The target is a transcriptional regulatory protein from Bradyrhizobium.

Target sequence: MENLTSACDGDCDCSPDPALLADFKRAIHALGGKWKLEILFALMNGAVRFGALRRSIGGITQHMLTTQLRELEQDGLVSRTVFAEKPLRVEYELTDAAYGLLPAFKEILSWSRLYGAARLVASHQA

Starting minibinder sequence: SSESLELAAVLAILLMARAESPEEARRKFRARTRAVKRLAGKKEEGEARELIGLMREVYRAVERELQ

Co-folded model of the target and the binder:
């Protein structure tokens, strides 16, 4: 299959390119999980060392932060730089791709404000 | 930059929306507001103020839902 298709609109044998499906799964995965958005926010002020990043995100374990950063790096949202020092210094930083998520986030907020009002005003205080 | 401010504000909103207590929501709102202010340059103060206003609207909605 040489053509990339993500959906049938009535004129195709829709066999998605495995690479396209993998890319779509990565996009969905990159925004999911308990810690991904916390990490992105913690990197808004520039490159941060692992230890400082862990301390700024309350409740995250070293193992979880390592796993989440690896996934974010694999998805192209975070870059990892190793400085040849003693002791070894590693820093993490948002990529241009992370900033490229801004339009998608803005559309999610617009959607929520337009169609989510009933949920936000649900009164269950009684 | 303006792009950085907008991304920070949006991330702050998404993170506050996941708060599980009024105290957590308030803490996150305060911390995120400080971060947005630090990111803003002189020429971005007006935009930062508008974005913080939006963040405050969400924070208050979250606080009401949780109380």
């Amino acid at each position: 299959m040489e053509n990339l298709t993500s959906a049938c609109d009535g004129d195709c044998d829709c066999s998605p390119d495995p690479a396209l499906l993998a890319d779509f799964k990565r996009a969905i995965h990159a925004l999911g999980g308990k810690w991904k958005l916390e990490i992105l926010f913690a990197l808004m002020n520039g490159a941060v060392r692992f230890g400082a990043l862990r301390r700024s995100i309350g409740g995250i374990t070293q193992h979880m932060l390592t796993t989440q950063l690896r996934e974010l790096e694999q998805d192209g949202l975070v870059s990892r730089t190793v400085f040849a020092e003693k002791p070894l210094r590693v820093e993490y930083e948002l990529t241009d791709a992370a900033y490229g998520l801004l339009p998608a986030f803005k559309e999610i907020l617009s959607w929520s404000r337009l169609y989510g009002a009933a949920r936000l005003v649900a009164s269950h205080q009684a | 930059s303006s792009e950085s401010l907008e991304l920070a504000a949006v991330l702050a909103i998404l993170l506050m929306a996941r708060a599980e207590s009024p105290e957590e929501a308030r803490r996150k709102f305060r911390a995120r507001t400080r971060a947005v202010k630090r990111l803003a340059g002189k020429k971005e103060e007006g935009e930062a103020r508008e974005l913080i206003g939006l963040m405050r609207e969400v924070y208050r909605a979250v606080e009401r839902e949780l109380q």

Structures and outcomes alike are computed, so everything said here about binding rests on prediction rather than experiment.

## Mutant 1: Leu15Ile

With Leu15Ile, in the binder's first helix, the modelled interaction gets much stronger than in the starting design. Both side chains lie against target Leu37, Glu38 and Phe41, so the contacts alone do not explain the gain. Isoleucine branches closer to the backbone and may fit this surface more snugly. The mutant becomes the incumbent, the best design so far and the basis for further mutations.

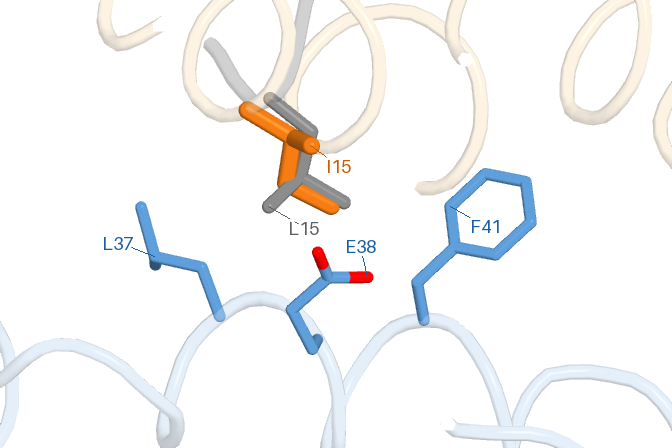
Leu15Ile beside target Leu37, Glu38 and Phe41, with the old side chain gray, the new one orange and target residues blue. In every panel, a dashed line is a polar contact in that particular model; the text goes by what most predictions agree on, which may be fewer bonds.

## Mutant 2: Glu6Gly/Ala12Ile

Glu6Gly/Ala12Ile comes out far behind the incumbent in the prediction. Beforehand, binder Glu6 touches target Leu102 and forms a salt bridge with Lys106, while binder Ala12 meets target Phe41. The mutant cannot be placed reliably on the target. Glycine removes the charge and may loosen the first helix, and isoleucine may crowd Phe41, but these effects cannot be separated. Neither mutation is kept.

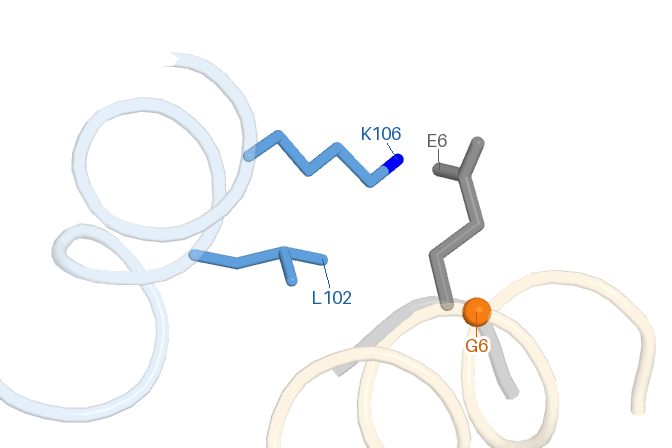
Glu6Gly with target Leu102 and Lys106.

## Mutant 3: Glu3Tyr

Glu3Tyr leaves the modelled interaction essentially unchanged. Near the start of the first helix, the glutamate only grazes target Tyr99 and Leu102. Tyrosine rests against both and forms a hydrogen bond to the Tyr99 backbone. These added contacts bring no evident advantage in this background, and the incumbent stays.

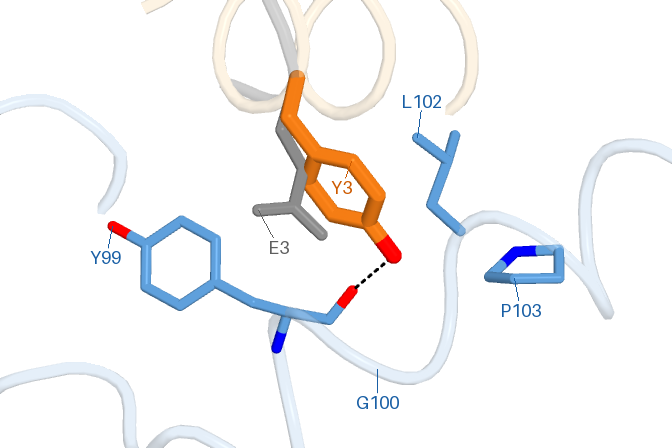
Glu3Tyr with target Tyr99, Gly100, Leu102 and Pro103.

## Mutant 4: Met16Ile/Gly41Ser

Met16Ile/Gly41Ser draws about level with the incumbent in the prediction. Binder position 16, in the first helix, and position 41, in a loop, make no lasting target contact before or after, which probably accounts for the tolerance. Elsewhere, target Leu102 gains contact with binder Glu3 and loses it with binder Leu7. The pair is not carried forward.

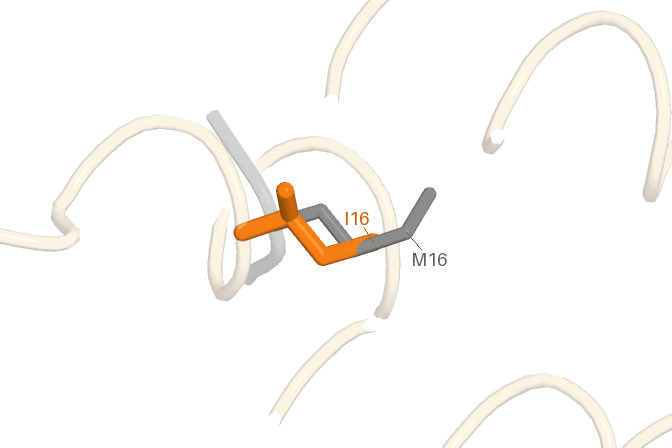
Met16Ile, with no target residue near enough to be drawn.

## Mutant 5: Arg32Asp

Arg32Asp, in the second helix, makes the modelled interaction weaker. The arginine forms a salt bridge with target Glu38 and leans on Phe41, whereas aspartate keeps only the Phe41 contact. A short acidic side chain probably offers the ring less surface and may also repel Glu38. The incumbent retains Arg32.

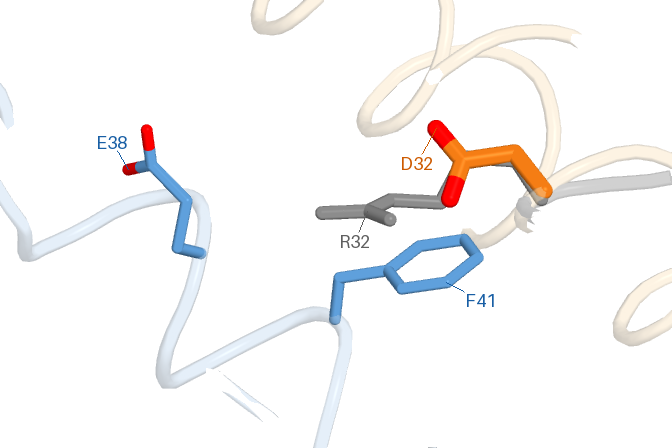
Arg32Asp with target Glu38 and Phe41.

## Mutant 6: Ile13Asn

The Ile13Asn mutant falls behind in the prediction. From the first helix, isoleucine makes a hydrophobic contact with target Leu109, which the polar asparagine hardly reaches. Binder Val10 and Leu14 pick up target Lys106 and Leu109, respectively, while binder Leu7 loses target Phe105. The rearrangement apparently fails to replace the lost nonpolar packing, and Ile13 stays.

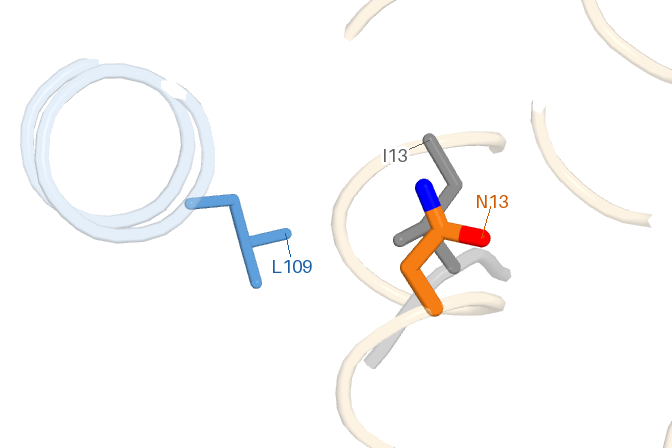
Ile13Asn with target Leu109.

## Mutant 7: Ile15Arg

With Ile15Arg, the modelled interaction gets much weaker. The isoleucine sits against target Leu37, Glu38 and Phe41, while the mutant has no dependable bound arrangement. Although arginine could in principle pair with Glu38, its length and charge probably suit this partly hydrophobic site poorly. The mutation is dropped.

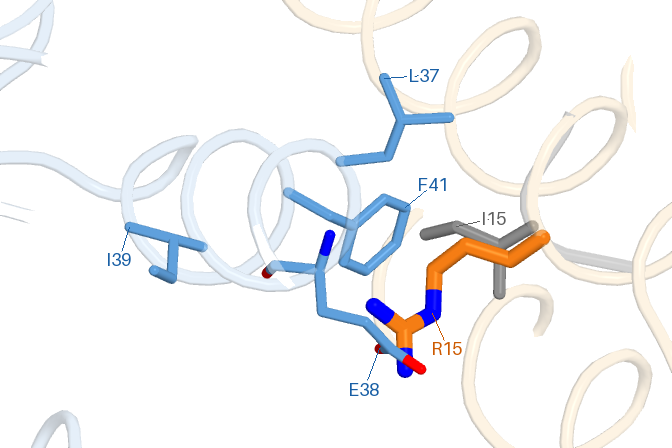
Ile15Arg laid onto the incumbent's pose, with target Leu37, Glu38, Ile39 and Phe41.

## Mutant 8: Arg32Tyr

Arg32Tyr comes out ahead in the prediction. Tyrosine gives up the salt bridge to target Glu38 but stays against Phe41, and binder Arg18 now pairs with Glu38 instead. Phe41 also gains binder Ala8 as a neighbor and loses binder Ile15. Taken with Arg32Asp, this suggests that position 32 benefits from a large side chain covering Phe41 and need not supply the positive charge itself. This mutant is the new incumbent.

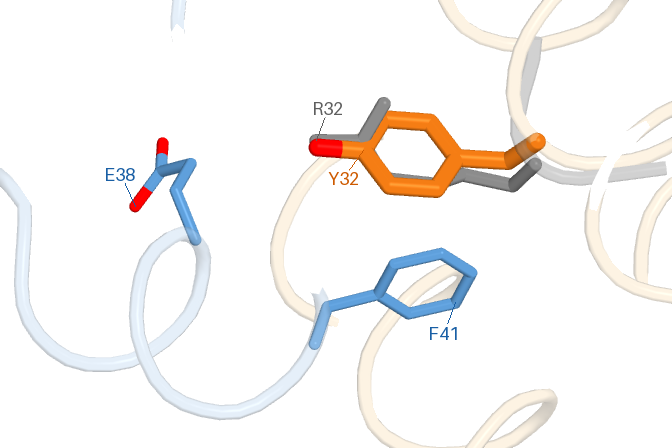
Arg32Tyr with target Glu38 and Phe41.

## Mutant 9: Glu3Leu/Ser4Tyr

Glu3Leu/Ser4Tyr weakens the modelled interaction. At binder position 3, a marginal contact with target Leu102 disappears. At position 4, tyrosine settles against target Met44 and Tyr99, which serine only brushes. The contacts give no clear reason for the decline, and neither mutation can be singled out. Both are discarded.

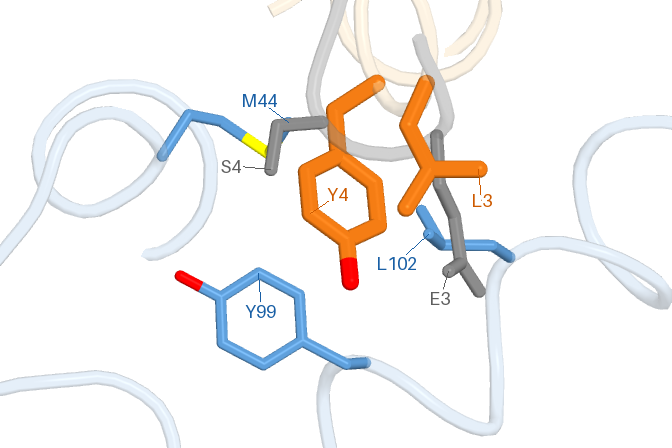
Glu3Leu/Ser4Tyr with target Met44, Tyr99 and Leu102.

## Mutant 10: Val10Asp/Leu11Trp

Val10Asp/Leu11Trp ends up far behind in the prediction. In the middle of the first helix, Val10 contacts target Phe105 and Leu109; aspartate loses Phe105 and forms a salt bridge with target Arg113. Tryptophan keeps the contacts of binder Leu11 with target Leu40, Phe41 and Phe105, adds Leu37, Met44 and Leu102, and hydrogen bonds to the Leu37 backbone.

However, the binder shifts, parting its Leu7 from target Met44 and its Arg18 from target Glu38. Excess bulk, a charge on a hydrophobic surface, or both may be responsible. The incumbent stands.

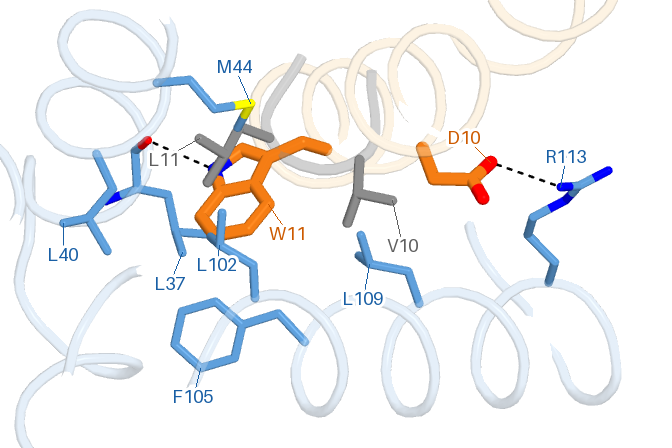
Val10Asp/Leu11Trp with target Leu37, Leu40, Met44, Leu102, Phe105, Leu109 and Arg113.

## Mutant 11: Leu11Tyr

Leu11Tyr makes the modelled interaction much weaker. Tyrosine retains the leucine's contacts with target Leu40, Phe41 and Phe105 and extends to Leu37 and Met44. Touching more of the target need not mean fitting it better: the rigid ring may be too large for this hydrophobic site, and its hydroxyl may be costly to bury. Leu11 is retained.

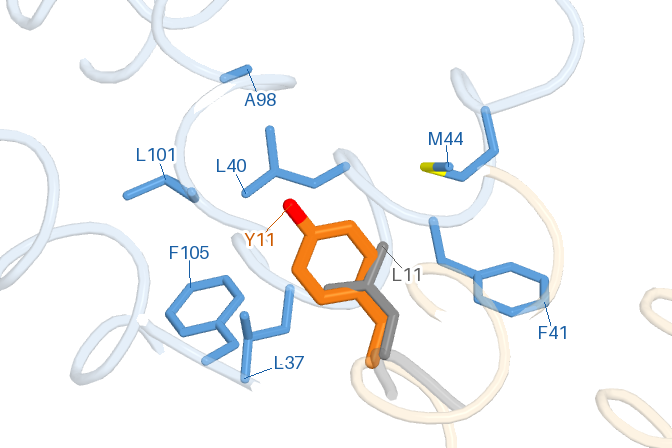
Leu11Tyr among target residues including Leu37, Leu40, Phe41, Met44 and Phe105.

## Mutant 12: Leu14Glu/Ile15Leu

The prediction puts Leu14Glu/Ile15Leu far behind the incumbent. Binder Leu14 spans target Leu37 and Phe105, but glutamate keeps only Leu37. Leucine at position 15 regains target Phe41. The binder moves, bringing its Leu11 to target Leu37 while its Ala8 leaves Phe41 and its Arg18 loses the salt bridge to target Glu38. Ile15Leu reverses an earlier large gain, so the decline cannot be assigned to the new charge alone. Neither mutation is adopted.

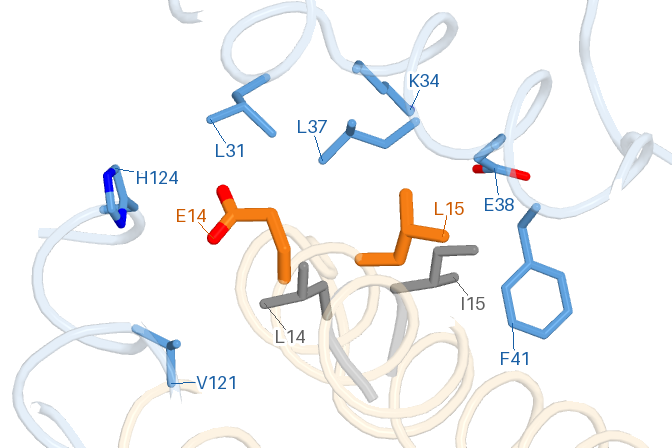
Leu14Glu/Ile15Leu with target residues including Lys34, Leu37, Glu38 and Phe41.

## Mutant 13: Ile15Asn

With Ile15Asn, the modelled interaction gets weaker. Asparagine lies against target Leu37 and Glu38, as isoleucine does, and adds hydrogen bonds to their backbone. Binder Leu11, Ala12 and Arg18 gain contacts with target Leu37, Phe41 and Lys34, respectively, but binder Ala8 leaves Phe41 and Arg18 no longer pairs with Glu38. The hydrogen bonds may not repay the cost of removing an amide from water. Ile15 remains.

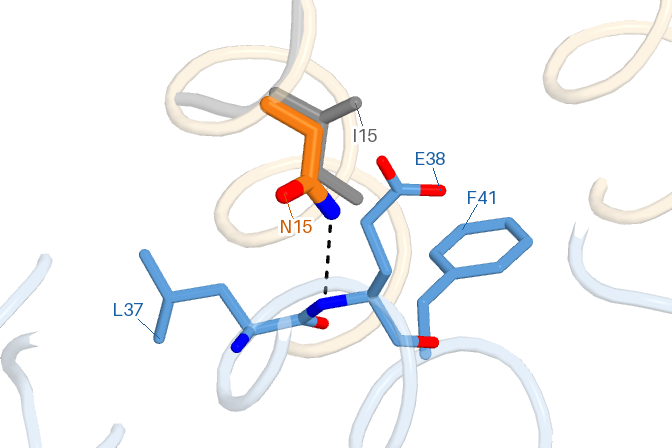
Ile15Asn with target Leu37, Glu38 and Phe41.

## Mutant 14: Glu3Tyr/Val10Met

With Glu3Tyr/Val10Met, the modelled interaction gets stronger. Where binder Glu3 only skims target Leu102, tyrosine rests on Tyr99 and Leu102 and hydrogen bonds to the Tyr99 backbone. Methionine preserves the valine's contacts with target Phe105 and Leu109 and also reaches Leu102 and Lys106. Glu3Tyr alone is neutral in an earlier background, which hints that the longer, flexible methionine contributes, although the two may act together. Both pass into the new incumbent.

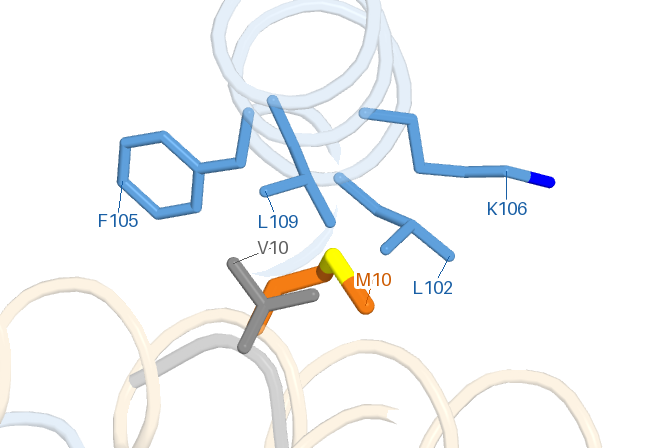
Val10Met with target Leu102, Phe105, Lys106 and Leu109.

## Mutant 15: Ala8Ile

Ala8Ile comes out far behind in the prediction. The alanine's methyl group, on the first helix, tucks against target Phe41 and Met44, and with isoleucine the binder's placement becomes uncertain. The two proteins probably approach too closely here to admit a larger, branched side chain. The incumbent keeps Ala8.

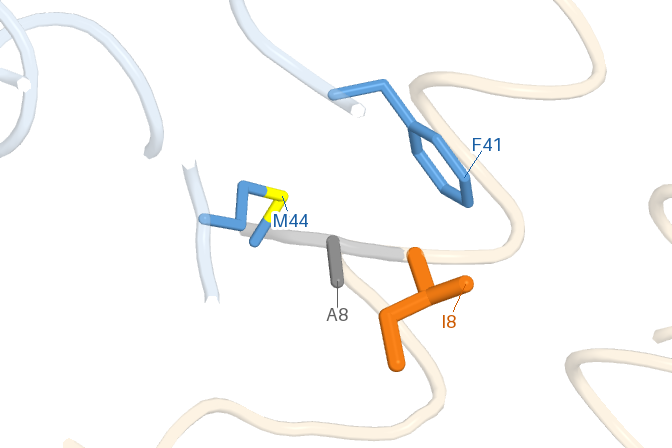
Ala8Ile with target Phe41 and Met44.

## Mutant 16: Glu6Ala/Ile15Trp

Glu6Ala/Ile15Trp gives a much weaker modelled interaction. In the incumbent, Glu6 meets target Leu102 and pairs with Lys106, while binder Ile15 rests on target Leu37 and Glu38. No trustworthy complex emerges for the mutant. Alanine cannot form the salt bridge and tryptophan may overfill its site, so either could contribute. Both are set aside.

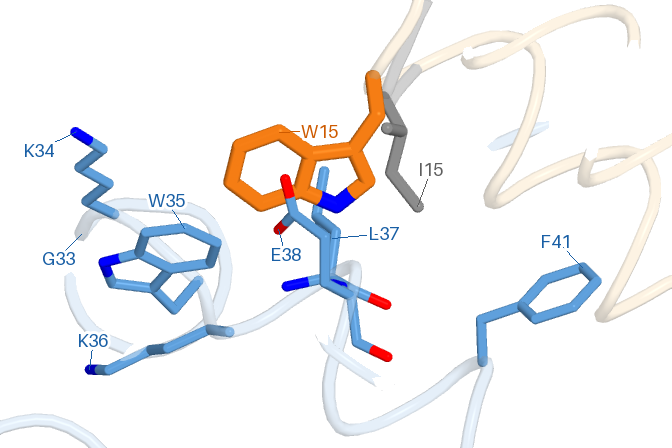
Ile15Trp laid onto the incumbent's pose, with target residues including Lys34, Leu37, Glu38 and Phe41.

## Mutant 17: Ile15Lys

Ile15Lys falls far behind the incumbent in the prediction. Isoleucine's packing against target Leu37 and Glu38 gives way to a complex too uncertain to interpret. As with arginine, the nearby acidic residue seems insufficient to make a long, positively charged side chain acceptable here. The incumbent is unchanged.

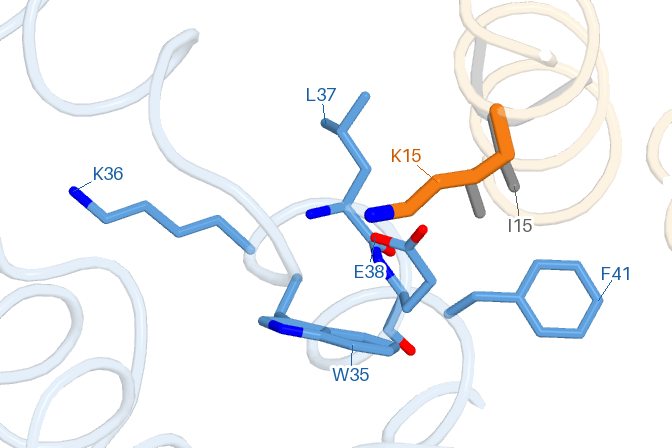
Ile15Lys laid onto the incumbent's pose, with target Trp35, Lys36, Leu37, Glu38 and Phe41.

## Mutant 18: Tyr3Leu

After Tyr3Leu, the modelled interaction is much weaker. Leucine still touches target Leu102 but loses both the packing against target Tyr99 and the hydrogen bond to its backbone. Hydrophobicity alone therefore appears insufficient. Since glutamate and tyrosine perform alike in an earlier design, the size of this loss may reflect the changed background, including binder Met10, or a particular penalty for leucine. Tyr3 stays.

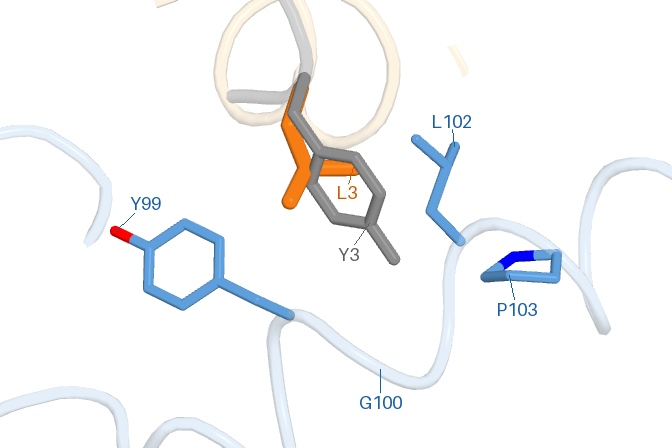
Tyr3Leu with target Tyr99, Gly100, Leu102 and Pro103.

## Mutant 19: Ser4Ala/Arg18Gln

Ser4Ala/Arg18Gln leaves the modelled interaction about where it was. Either residue at binder position 4 only brushes target Met44 and Tyr99. Binder Arg18 hydrogen bonds to the backbone of target Gly33 and pairs with Glu38, whereas glutamine merely grazes Gly33, Lys34 and Leu37. Other residues may compensate: binder Glu24 and Lys28 form salt bridges with target Lys34 and Glu38, respectively, and binder Tyr32 hydrogen bonds to Glu38. The incumbent is retained.

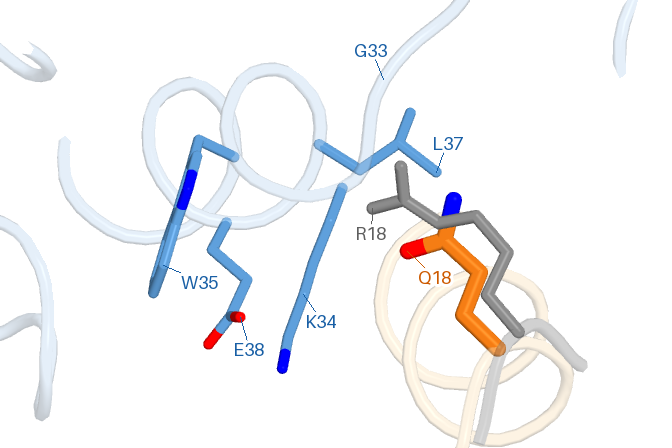
Arg18Gln with target Gly33, Lys34, Trp35, Leu37 and Glu38.

## Final design and predicted preferences

The best design overall is mutant 14, which carries Glu3Tyr/Val10Met/Leu15Ile/Arg32Tyr. It comes out far ahead of the starting design in the prediction, and its interface is modelled with confidence.

Final sequence: SSYSLELAAMLAILIMARAESPEEARRKFRAYTRAVKRLAGKKEEGEARELIGLMREVYRAVERELQ

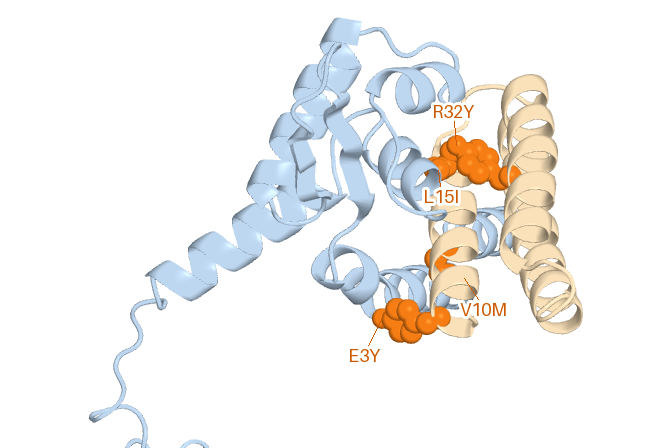
The final complex, with the target pale blue, the binder pale orange and side chains that differ from the start as orange spheres.

The predictions favor a binder whose first helix lays a closely fitted nonpolar face across target Leu37, Leu40, Phe41, Met44, Leu102, Phe105 and Leu109. Along with Leu7 and Leu14, that face does best with a small alanine at position 8, leucine at 11, and isoleucine at 13 and 15. Methionine at 10 is favored together with tyrosine at 3, which engages both the surface and the backbone of target Tyr99.

In the second helix, tyrosine is preferred at position 32, where it joins binder Ala35 and Val36 around target Phe41, while binder Leu39 covers target Met44. The third helix sets Leu54 against target Leu109. Binder Glu6, Arg18 and Glu57 form salt bridges with target Lys106, Glu38 and Arg113, respectively. None of these is tested alone, and Arg18 appears replaceable when other residues engage Glu38.

The predictions disfavor added bulk at binder positions 8 and 11, asparagine at 13, polar or positively charged residues at 15, aspartate at 32 and leucine at 3. Acidic residues at 10 and 14 and removal of Glu6 are also suspect, though seen only in double mutants. Across the hydrophobic face, a suitable side-chain shape appears to matter more to the modelled interaction than additional contacts or hydrogen bonds.